# Reading a nanobody interface: lecture notes on a Kribbella NPCBM/NEW2 domain

## The starting design

The target is an NPCBM/NEW2 domain-containing protein from Kribbella, and the binder is a nanobody, a single antibody domain that usually grips its target through three loops, CDR1, CDR2 and CDR3. Structures and binding outcomes here are all computed, not measured; treat them as a model's expectations, not as laboratory results.

Target sequence: MTLSKIFKYPDTWRDGRYDIADRKQVPGVGGLILGCGDLDPAILELRLANNFSKLKLEFGQSNSSESSDQTLAVRIDANGQYRDQKSVKLNQIAAFEIPVQKVNALKISVYLKETPDCGGFGSAEAVLTNMVLS

Starting nanobody: QVQLQESGGGLVQPGGSLRLSCAASGTAVSDLYLGWYRQAPGKERELVASITPGGRTKYAESVEGRFTISRDNVKNTLYLQMNSLKPEDTAMYYCRDLWNKSWGQGTQVTVSS

Here is the predicted structure of the unmutated complex.
């Protein structure tokens, strides 16, 4: 049952408790998103092996993000096919509910929409929370 | 608690090289998400290079191909090898623990013809 068997995220992301929007100390996985836009997104993966029918999750930006004007883009692909994309600003939470019947692999791509320059000062801390598979 | 101390800055001619060091204490550099930043006069600090705990590196476009970030796990030290230096690289350089957002004190690099 552990998420760690099926959920892979970059080594720059950490389990922890995060403040997002008006919520305090929410358990989740967070990671610093630097520039490069969609050319070098952070990739999180779920290896579902056709064992589930629904995925729910939420994304936000940590209130400790250094840049308050950044927009995160969050894109979900299942079995290599586009499913959904949402944008998240500092005080927002994006909720996803994705049917995953017959889905073996799901990919979540996270990047900064307005910061195409790799290594620019712009950054945001993305937080994934409330992940439920059923 | 991580403490960071930069060294290795100085005056160099265009086309020259310098290696900056950042000695870390309190935590192994292989367990940190580390970066080098710089701040030129009148400008905001900018990320120059980063290295993940697993050793994956990223570079700002302005320095890619000329600068190399690395670390020595035995000496517990982060490095920035800077080659083919240009006057535009003149700045105060800082190492940073990106997760805990802590900074070193900085070391000045001046590239002057």
């Amino acid at each position: 049952m552990t998420l760690s068997k099926i959920f892979k995220y970059p080594d720059t992301w950490r389990d922890g408790r995060y403040d997002i929007a008006d919520r305090k100390q929410v358990p989740g996985v967070g990671g610093l998103i630097l520039g490069c836009g969609d050319l070098d997104p952070a990739i999180l993966e779920l290896r579902l092996a056709n064992n589930f029918s629904k995925l729910k999750l939420e994304f936000g930006q940590s209130n400790s993000s250094e840049s308050s004007d950044q927009t995160l883009a969050v894109r979900i692909d299942a079995n290599g096919q586009y499913r959904d994309q949402k944008s998240v600003k500092l005080n927002q939470i994006a909720a996803f509910e994705i049917p995953v019947q017959k889905v073996n692999a799901l990919k979540i791509s996270v990047y900064l929409k307005e910061t195409p320059d790799c290594g620019g000062f712009g950054s945001a801390e993305a937080v994934l929370t409330n992940m439920v598979l059923s | 608690q991580v403490q960071l101390q930069e060294s290795g800055g100085g005056l160099v001619q265009p086309g020259g090289s310098l290696r900056l060091s950042c000695a870390a204490s309190g935590t192994a550099v292989s367990d940190l998400y580390l970066g080098w930043y710089r701040q030129a006069p009148g400008k905001e600090r900018e990320l120059v290079a980063s290295i993940t705990p697993g050793g994956r590196t990223k570079y700002a476009e302005s320095v890619e191909g000329r600068f190399t970030i690395s670390r020595d796990n035995v000496k517990n030290t982060l490095y920035l090898q800077m080659n083919s230096l240009k006057p535009e690289d003149t700045a105060m350089y800082y190492c940073r623990d990106l997760w805990n957002k802590s900074w070193g004190q900085g070391t000045q690099v001046t590239v002057s013809s």

Residues are numbered sequentially along each chain shown, not by an antibody scheme.

The modelled site on the target combines strand residues Trp13, Arg14 and Leu32 with loop residues that include Asp11, Thr12, Leu34, Cys36, Leu39, Glu66 and Phe121. It therefore offers both nonpolar surface and acidic groups.

In the starting design, Tyr33 in the binder's CDR1 lies against target Thr12 and Leu32. In CDR2, the binder's Thr52 hydrogen-bonds to target Asp11 and touches Thr12, while Lys58 forms a salt bridge with target Asp40. In CDR3, Arg96 pairs with target Glu66, and Trp99 covers target Thr12 and Arg14. Binder framework residues Tyr37 and Arg45 rest against target Phe121.

Each candidate below is compared with the parent sequence, meaning the best design so far.

## CDR1 and the start of CDR2

The first candidate carries Tyr33→Thr in CDR1. The replacement is predicted to be harmful. In the parent sequence, the tyrosine ring covers target Thr12 and Leu32; with threonine, the model cannot place the complex reliably, so there are no new contacts to compare. A likely reason is that threonine is too small to replace the ring's nonpolar surface. Tyr33 stays.

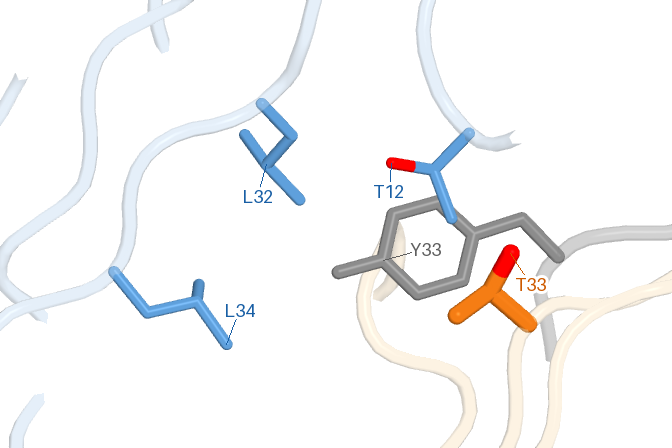
Close-up of Tyr33→Thr in the binder, with target Thr12, Leu32 and Leu34. Here and below, any dashes link polar atoms that lie close in one sampled model; the discussion ignores those that don't recur across predictions.

The next candidate tests Ser50→Leu, at the start of CDR2. Computed binding goes up by a large margin, and Leu50 is carried forward. The serine has no lasting contact with the target, whereas the leucine reaches target Leu39. Nearby, the binder's Arg56 gains a salt bridge with target Asp11, and Lys58 gives up its pairing with target Asp40 to lie against Cys36 and Leu39. The gain plausibly comes from putting a nonpolar side chain beside a nonpolar patch, though the neighboring changes may contribute too.

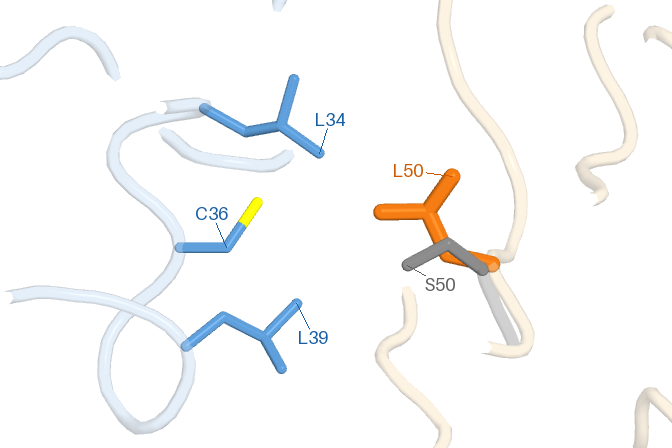
Close-up of Ser50→Leu in the binder, with target Leu34, Cys36 and Leu39.

## CDR3

Now consider Trp99→Glu, in the middle of CDR3. This replacement is predicted to diminish binding greatly. In the parent sequence, the Trp99 side chain hydrogen-bonds to the backbone of target Thr12 and covers Thr12 and Arg14, while its own backbone hydrogen-bonds to Arg14. The glutamate version has no dependable modelled pose. Glutamate could in principle attract the positive Arg14, but that possibility apparently does not make up for losing a large aromatic surface. Trp99 is kept.

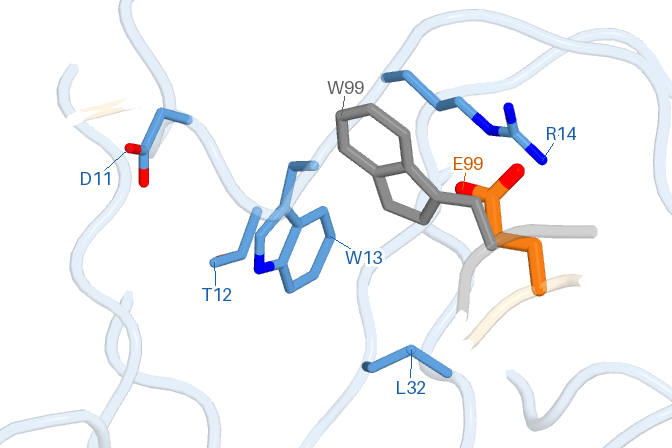
Close-up of Trp99→Glu in the binder, laid onto the earlier design's pose, with target Asp11, Thr12, Trp13, Arg14 and Leu32.

One position along, the candidate has Asn100→Trp. The modelled interaction gets much weaker. Asn100 makes only light contact with target Arg14, and the tryptophan version again lacks a trustworthy pose. Tryptophan is far bulkier than asparagine, so crowding is a reasonable guess, but no contacts are available to confirm it. The parent sequence keeps Asn100.

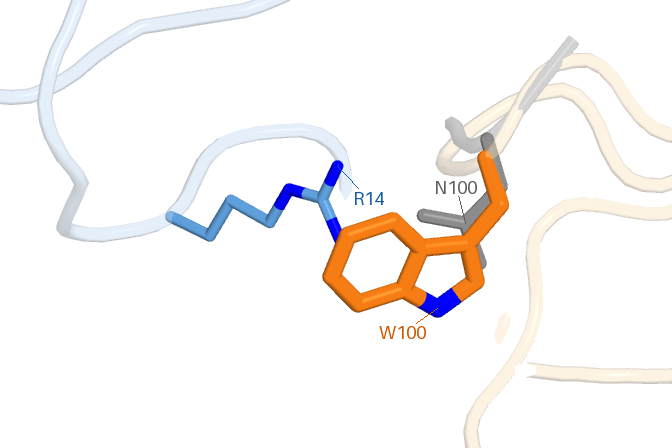
Close-up of Asn100→Trp in the binder, laid onto the earlier design's pose, with target Arg14.

## CDR1 and the tip of CDR2

Back in CDR1, the candidate is Tyr33→Phe, which removes a single hydroxyl group. The result is a plain predicted gain, and Phe33 joins Leu50 in the parent sequence. The ring still lies against target Thr12 and Leu32, and now also meets Leu34. The binder's Thr52 picks up contact with target Leu39, while Lys58 loses its contact with Cys118. Phenylalanine is less polar than tyrosine, which probably suits the two leucines.

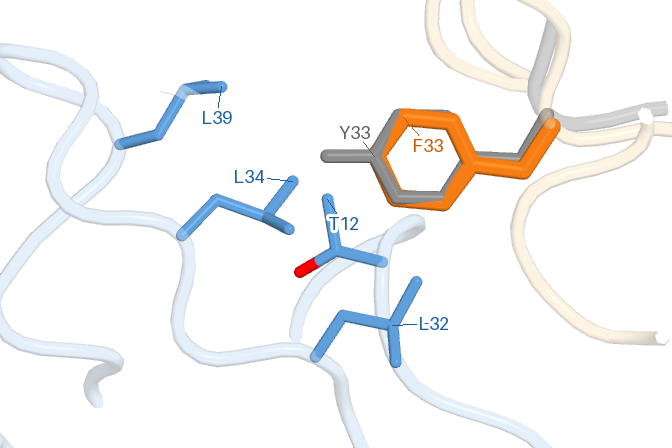
Close-up of Tyr33→Phe in the binder, with target Thr12, Leu32, Leu34 and Leu39.

At the tip of CDR2, Gly55→Asn is predicted to be harmful. Glycine and asparagine alike only graze target Asp11, and no other contact changes, so the contacts do not explain the loss. One possibility is that any side chain here costs the loop some of glycine's flexibility. Gly55 remains.

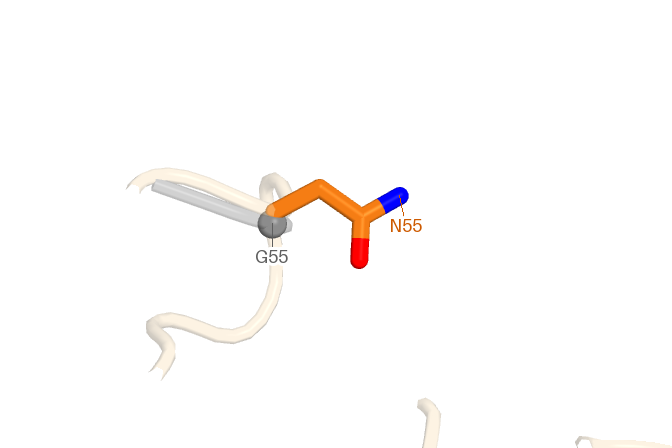
Close-up of Gly55→Asn in the binder, with no target residue close enough to be drawn.

## Residues 50 and 52 of CDR2

With Phe33 in place, Leu50 touches target Leu34, Cys36 and Leu39 only lightly. Would a larger side chain do better? The candidate Leu50→Trp gives a large predicted loss. The tryptophan does rest firmly against target Leu34, but the whole pose shifts. The binder's Phe33 loses Leu34, Tyr37 loses its hydrogen bond to the backbone of Gly119, and Leu47 loses Cys118. The extra bulk seems to cost more at the neighboring positions than it earns at its own. Leu50 stays.

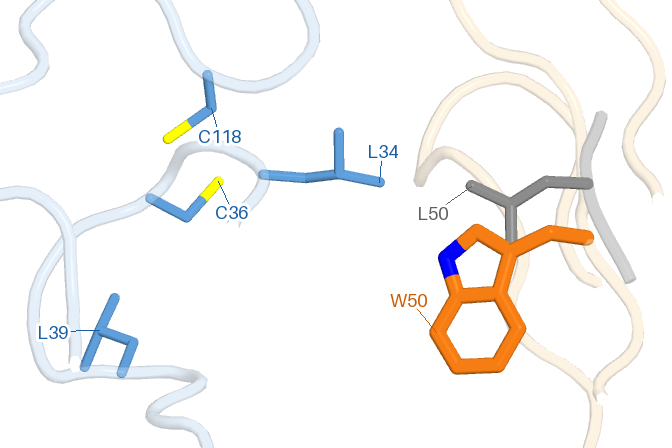
Close-up of Leu50→Trp in the binder, with target Leu34, Cys36, Leu39 and Cys118.

A smaller aromatic ring is tested in Leu50→Phe. Computed binding goes down sharply. Phenylalanine also settles against target Leu34, and two salt bridges appear, from the binder's Lys58 to target Asp40 and from Lys101 to Glu125. Against that, Tyr37 loses its bond to the Gly119 backbone, Leu47 its contact with Cys118, and Thr52 its contact with Leu39. The new charge pairs evidently do not compensate, and size is again the likely problem. The parent sequence is unchanged.

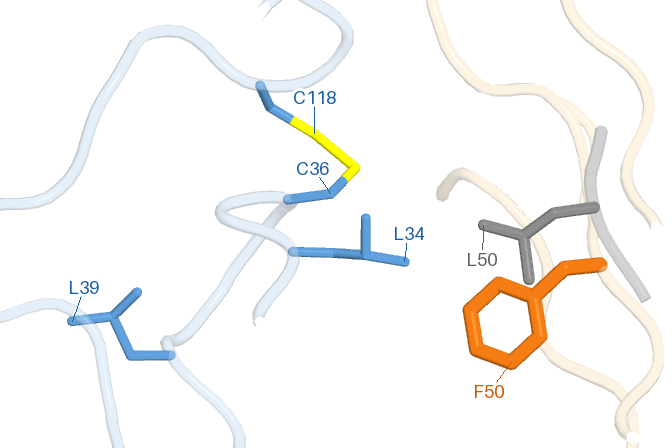
Close-up of Leu50→Phe in the binder, with target Leu34, Cys36, Leu39 and Cys118.

Leu50→Met keeps the side chain nonpolar and without a ring. Even so, it is predicted to be very harmful. Methionine meets target Leu34, while the binder's Thr52 loses Leu39 and Leu98 loses Leu34. Bulk is a weaker explanation here, since methionine is close to leucine in size; the lost contacts nearby may matter more. Leucine holds its place.

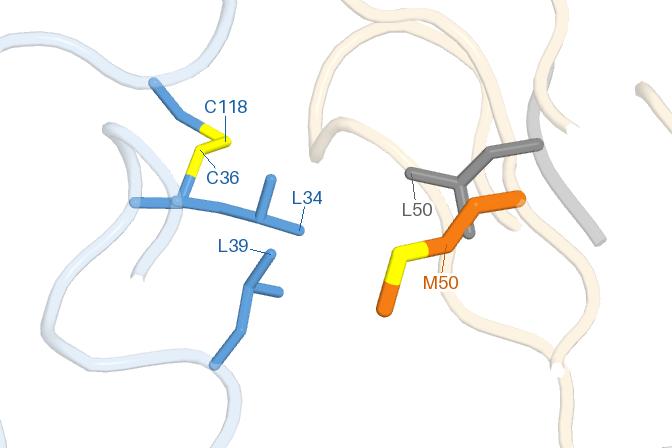
Close-up of Leu50→Met in the binder, with target Leu34, Cys36, Leu39 and Cys118.

Two residues along sits Thr52, which hydrogen-bonds to target Asp11 and touches Thr12 and Leu39. The candidate Thr52→Lys is predicted to weaken binding greatly, and its complex cannot be modelled with confidence. A positive charge near Asp11 might look attractive on paper. The long, charged side chain, however, is probably a poor substitute for a compact one that also touches Leu39. Thr52 is retained.

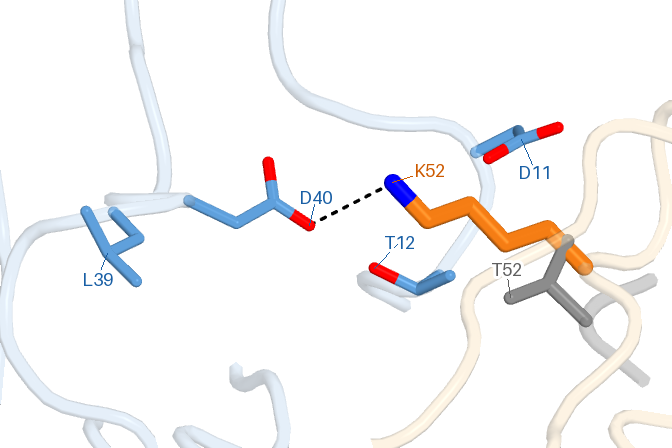
Close-up of Thr52→Lys in the binder, with target Asp11, Thr12, Leu39 and Asp40.

Next comes Thr52→Ser, which keeps the hydroxyl and drops the methyl group. The predicted loss is large. Serine still hydrogen-bonds to target Asp11 but no longer touches Thr12 or Leu39. Elsewhere, the binder's Phe33 loses Leu34, Tyr37 its bond to the Gly119 backbone and Leu47 its contact with Cys118, although Leu98 gains Leu32. The missing methyl group is a sensible suspect. Threonine stays.

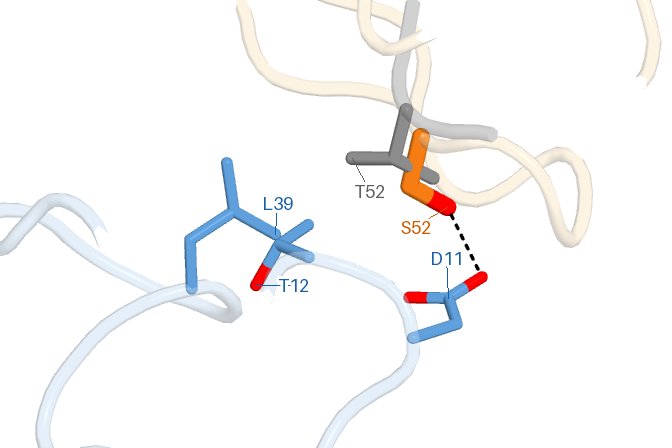
Close-up of Thr52→Ser in the binder, with target Asp11, Thr12 and Leu39.

Thr52→Val makes the opposite trade, keeping a similar shape and dropping the hydroxyl. This too is predicted to be strongly harmful. Valine still lies against target Thr12 and Leu39, and against Asp11 as well, but the hydrogen bond to Asp11 is gone. Losing that polar partner beside an acidic residue probably accounts for much of the drop. The parent sequence keeps Thr52.

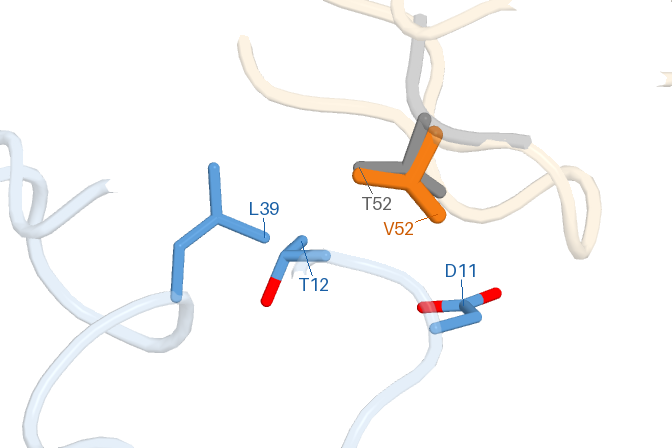
Close-up of Thr52→Val in the binder, with target Asp11, Thr12 and Leu39.

## Across the three loops

Gly55→Gln returns to the CDR2 tip with a longer polar side chain. The replacement is predicted to be harmful. Glutamine gets no closer to target Asp11 than glycine does, and in the framework the binder's Arg45 loses Phe121 and Leu47 loses Gly119. As with asparagine, a side chain is added without earning a firm contact. Gly55 is kept.

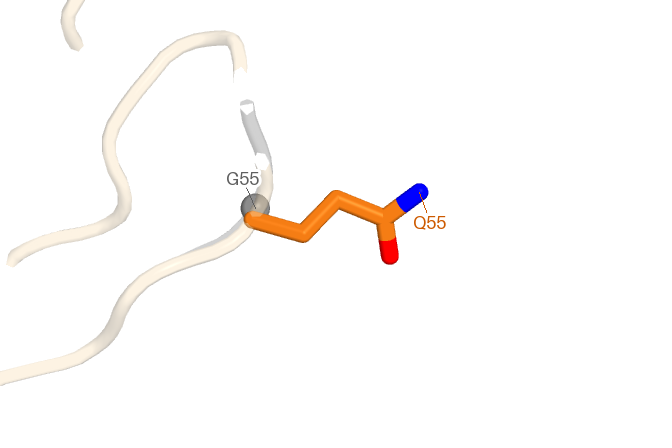
Close-up of Gly55→Gln in the binder, with no target residue close enough to be drawn.

In CDR1, Phe33→Leu asks whether a nonpolar side chain is enough without the ring. The modelled interaction gets far weaker. Phenylalanine covers target Thr12, Leu32 and Leu34; leucine only skims the first two. The binder's Tyr37, Arg45 and Leu47 also lose contacts, with the Gly119 backbone, Phe121 and Cys118 respectively. Leucine presumably offers too little surface. Phe33 remains.

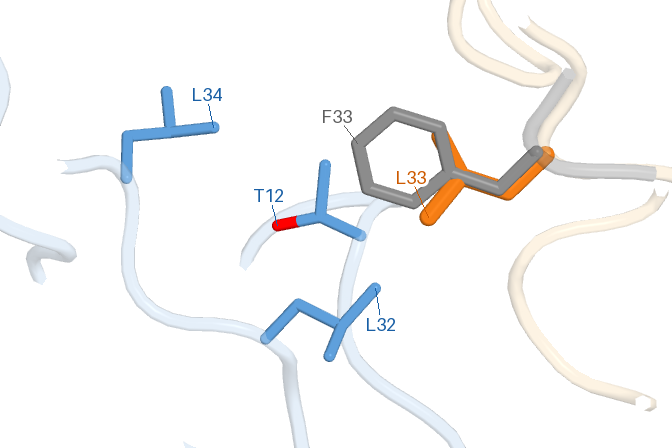
Close-up of Phe33→Leu in the binder, with target Thr12, Leu32 and Leu34.

In CDR3, Trp99→Asp brings a large predicted loss. Trp99 hydrogen-bonds to the backbone of target Thr12 and now covers Leu32 as well as Thr12 and Arg14. The aspartate version yields no reliable pose. As with glutamate, a small acidic group is unlikely to replace the wide aromatic surface. Trp99 stays.

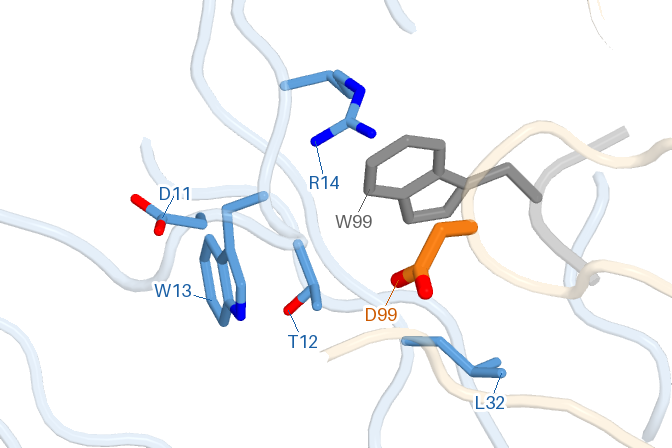
Close-up of Trp99→Asp in the binder, with target Asp11, Thr12, Trp13, Arg14 and Leu32.

The candidate Phe33→Val shrinks the CDR1 side chain further. It is predicted to diminish binding severely. Valine has only faint contact with target Asp11 and Thr12, and the pose shifts. The binder's Leu50 and Lys58 now lie against target Leu34, and Leu47 against Phe121, but Tyr37, Arg45 and Leu47 lose the same contacts as in the leucine version. The side chain is probably too small to hold the arrangement. Phe33 is retained.

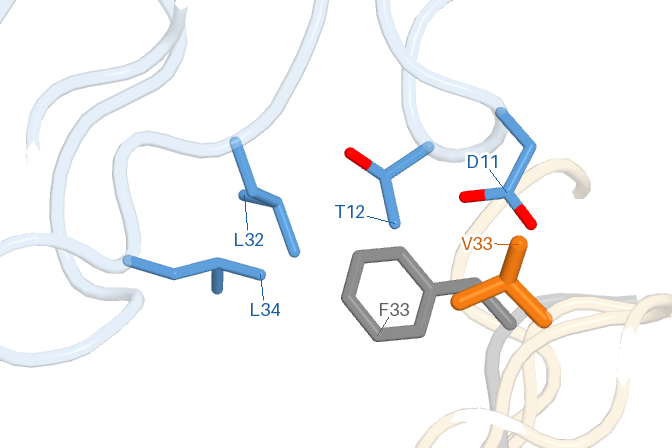
Close-up of Phe33→Val in the binder, with target Asp11, Thr12, Leu32 and Leu34.

Phe33→His restores a ring, but a polar one. Computed binding again falls far, and the model finds no pose it can support. Histidine's polarity is probably a poor match for target Leu32 and Leu34. The parent sequence does not change.

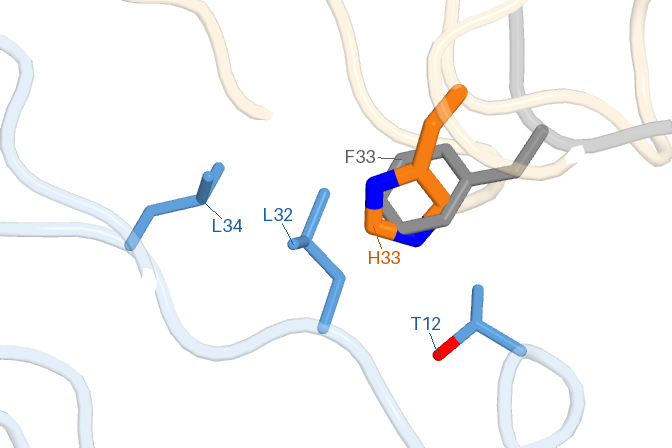
Close-up of Phe33→His in the binder, with target Thr12, Leu32 and Leu34.

Arg96→Tyr, in CDR3, exchanges a charged side chain for a neutral one. It is predicted to be harmful. Arginine forms a salt bridge with target Glu66, and tyrosine keeps only a hydrogen bond to it. The binder's Asn100 also loses its hydrogen bond to target Arg14, while Leu98 gains Leu32. Losing the charge pairing is the likeliest cause. Arg96 stays.

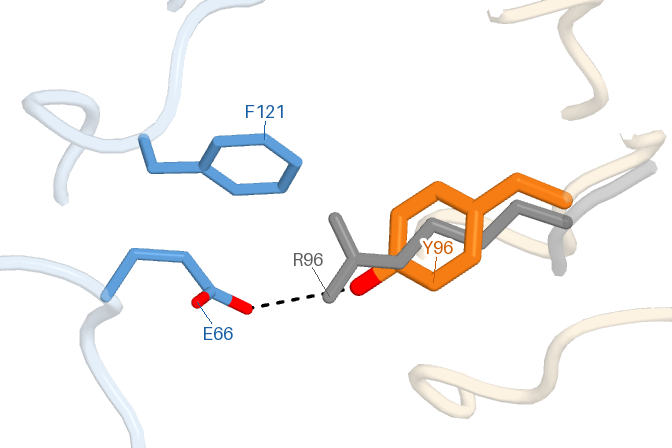
Close-up of Arg96→Tyr in the binder, with target Glu66 and Phe121.

## The resulting complex

The best design overall is the starting nanobody with two replacements, Ser50→Leu and Tyr33→Phe. Its computed binding is far better than that of the start, and its interface is modelled with confidence.

Final nanobody: QVQLQESGGGLVQPGGSLRLSCAASGTAVSDLFLGWYRQAPGKERELVALITPGGRTKYAESVEGRFTISRDNVKNTLYLQMNSLKPEDTAMYYCRDLWNKSWGQGTQVTVSS

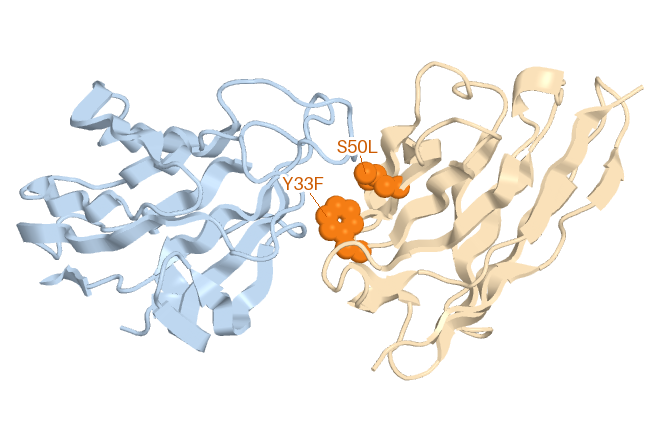
The whole final complex, with the target in pale blue, the binder in pale orange and the side chains that differ from the start as orange spheres.

## What this target wants from a binder

The predictions favor a large, nonpolar aromatic side chain at binder position 33, facing target Thr12, Leu32 and Leu34. Phenylalanine does better than tyrosine, and threonine, leucine, valine and histidine all do worse than the aromatic residue they replace. Neither a ring alone nor nonpolar character alone is enough.

At position 50, leucine is favored over serine and over the larger aromatics. Methionine's failure shows that the position is selective in a way size does not fully explain. Firmer contact with target Leu34 is no guarantee of stronger predicted binding.

Position 52 wants both halves of threonine: a hydroxyl for target Asp11 and a methyl group for the nonpolar contacts. Serine and valine each keep one half, and both fare much worse. Glycine is preferred at position 55, where the two polar side chains tried bring no firm contact.

In CDR3, position 99 calls for tryptophan over either acidic residue, though other aromatics are untested there. Position 96 favors a positive charge to pair with target Glu66, and position 100 favors asparagine over tryptophan, the only alternative tried.

The general advice is to match nonpolar surface to the target's leucines, keep the partners of Asp11 and Glu66, and avoid replacements that disturb neighboring contacts. The binder's Tyr37, Arg45, Leu47, Arg56 and Lys58 also touch the target in the final model, but none of them is varied here, so how much each one matters remains open.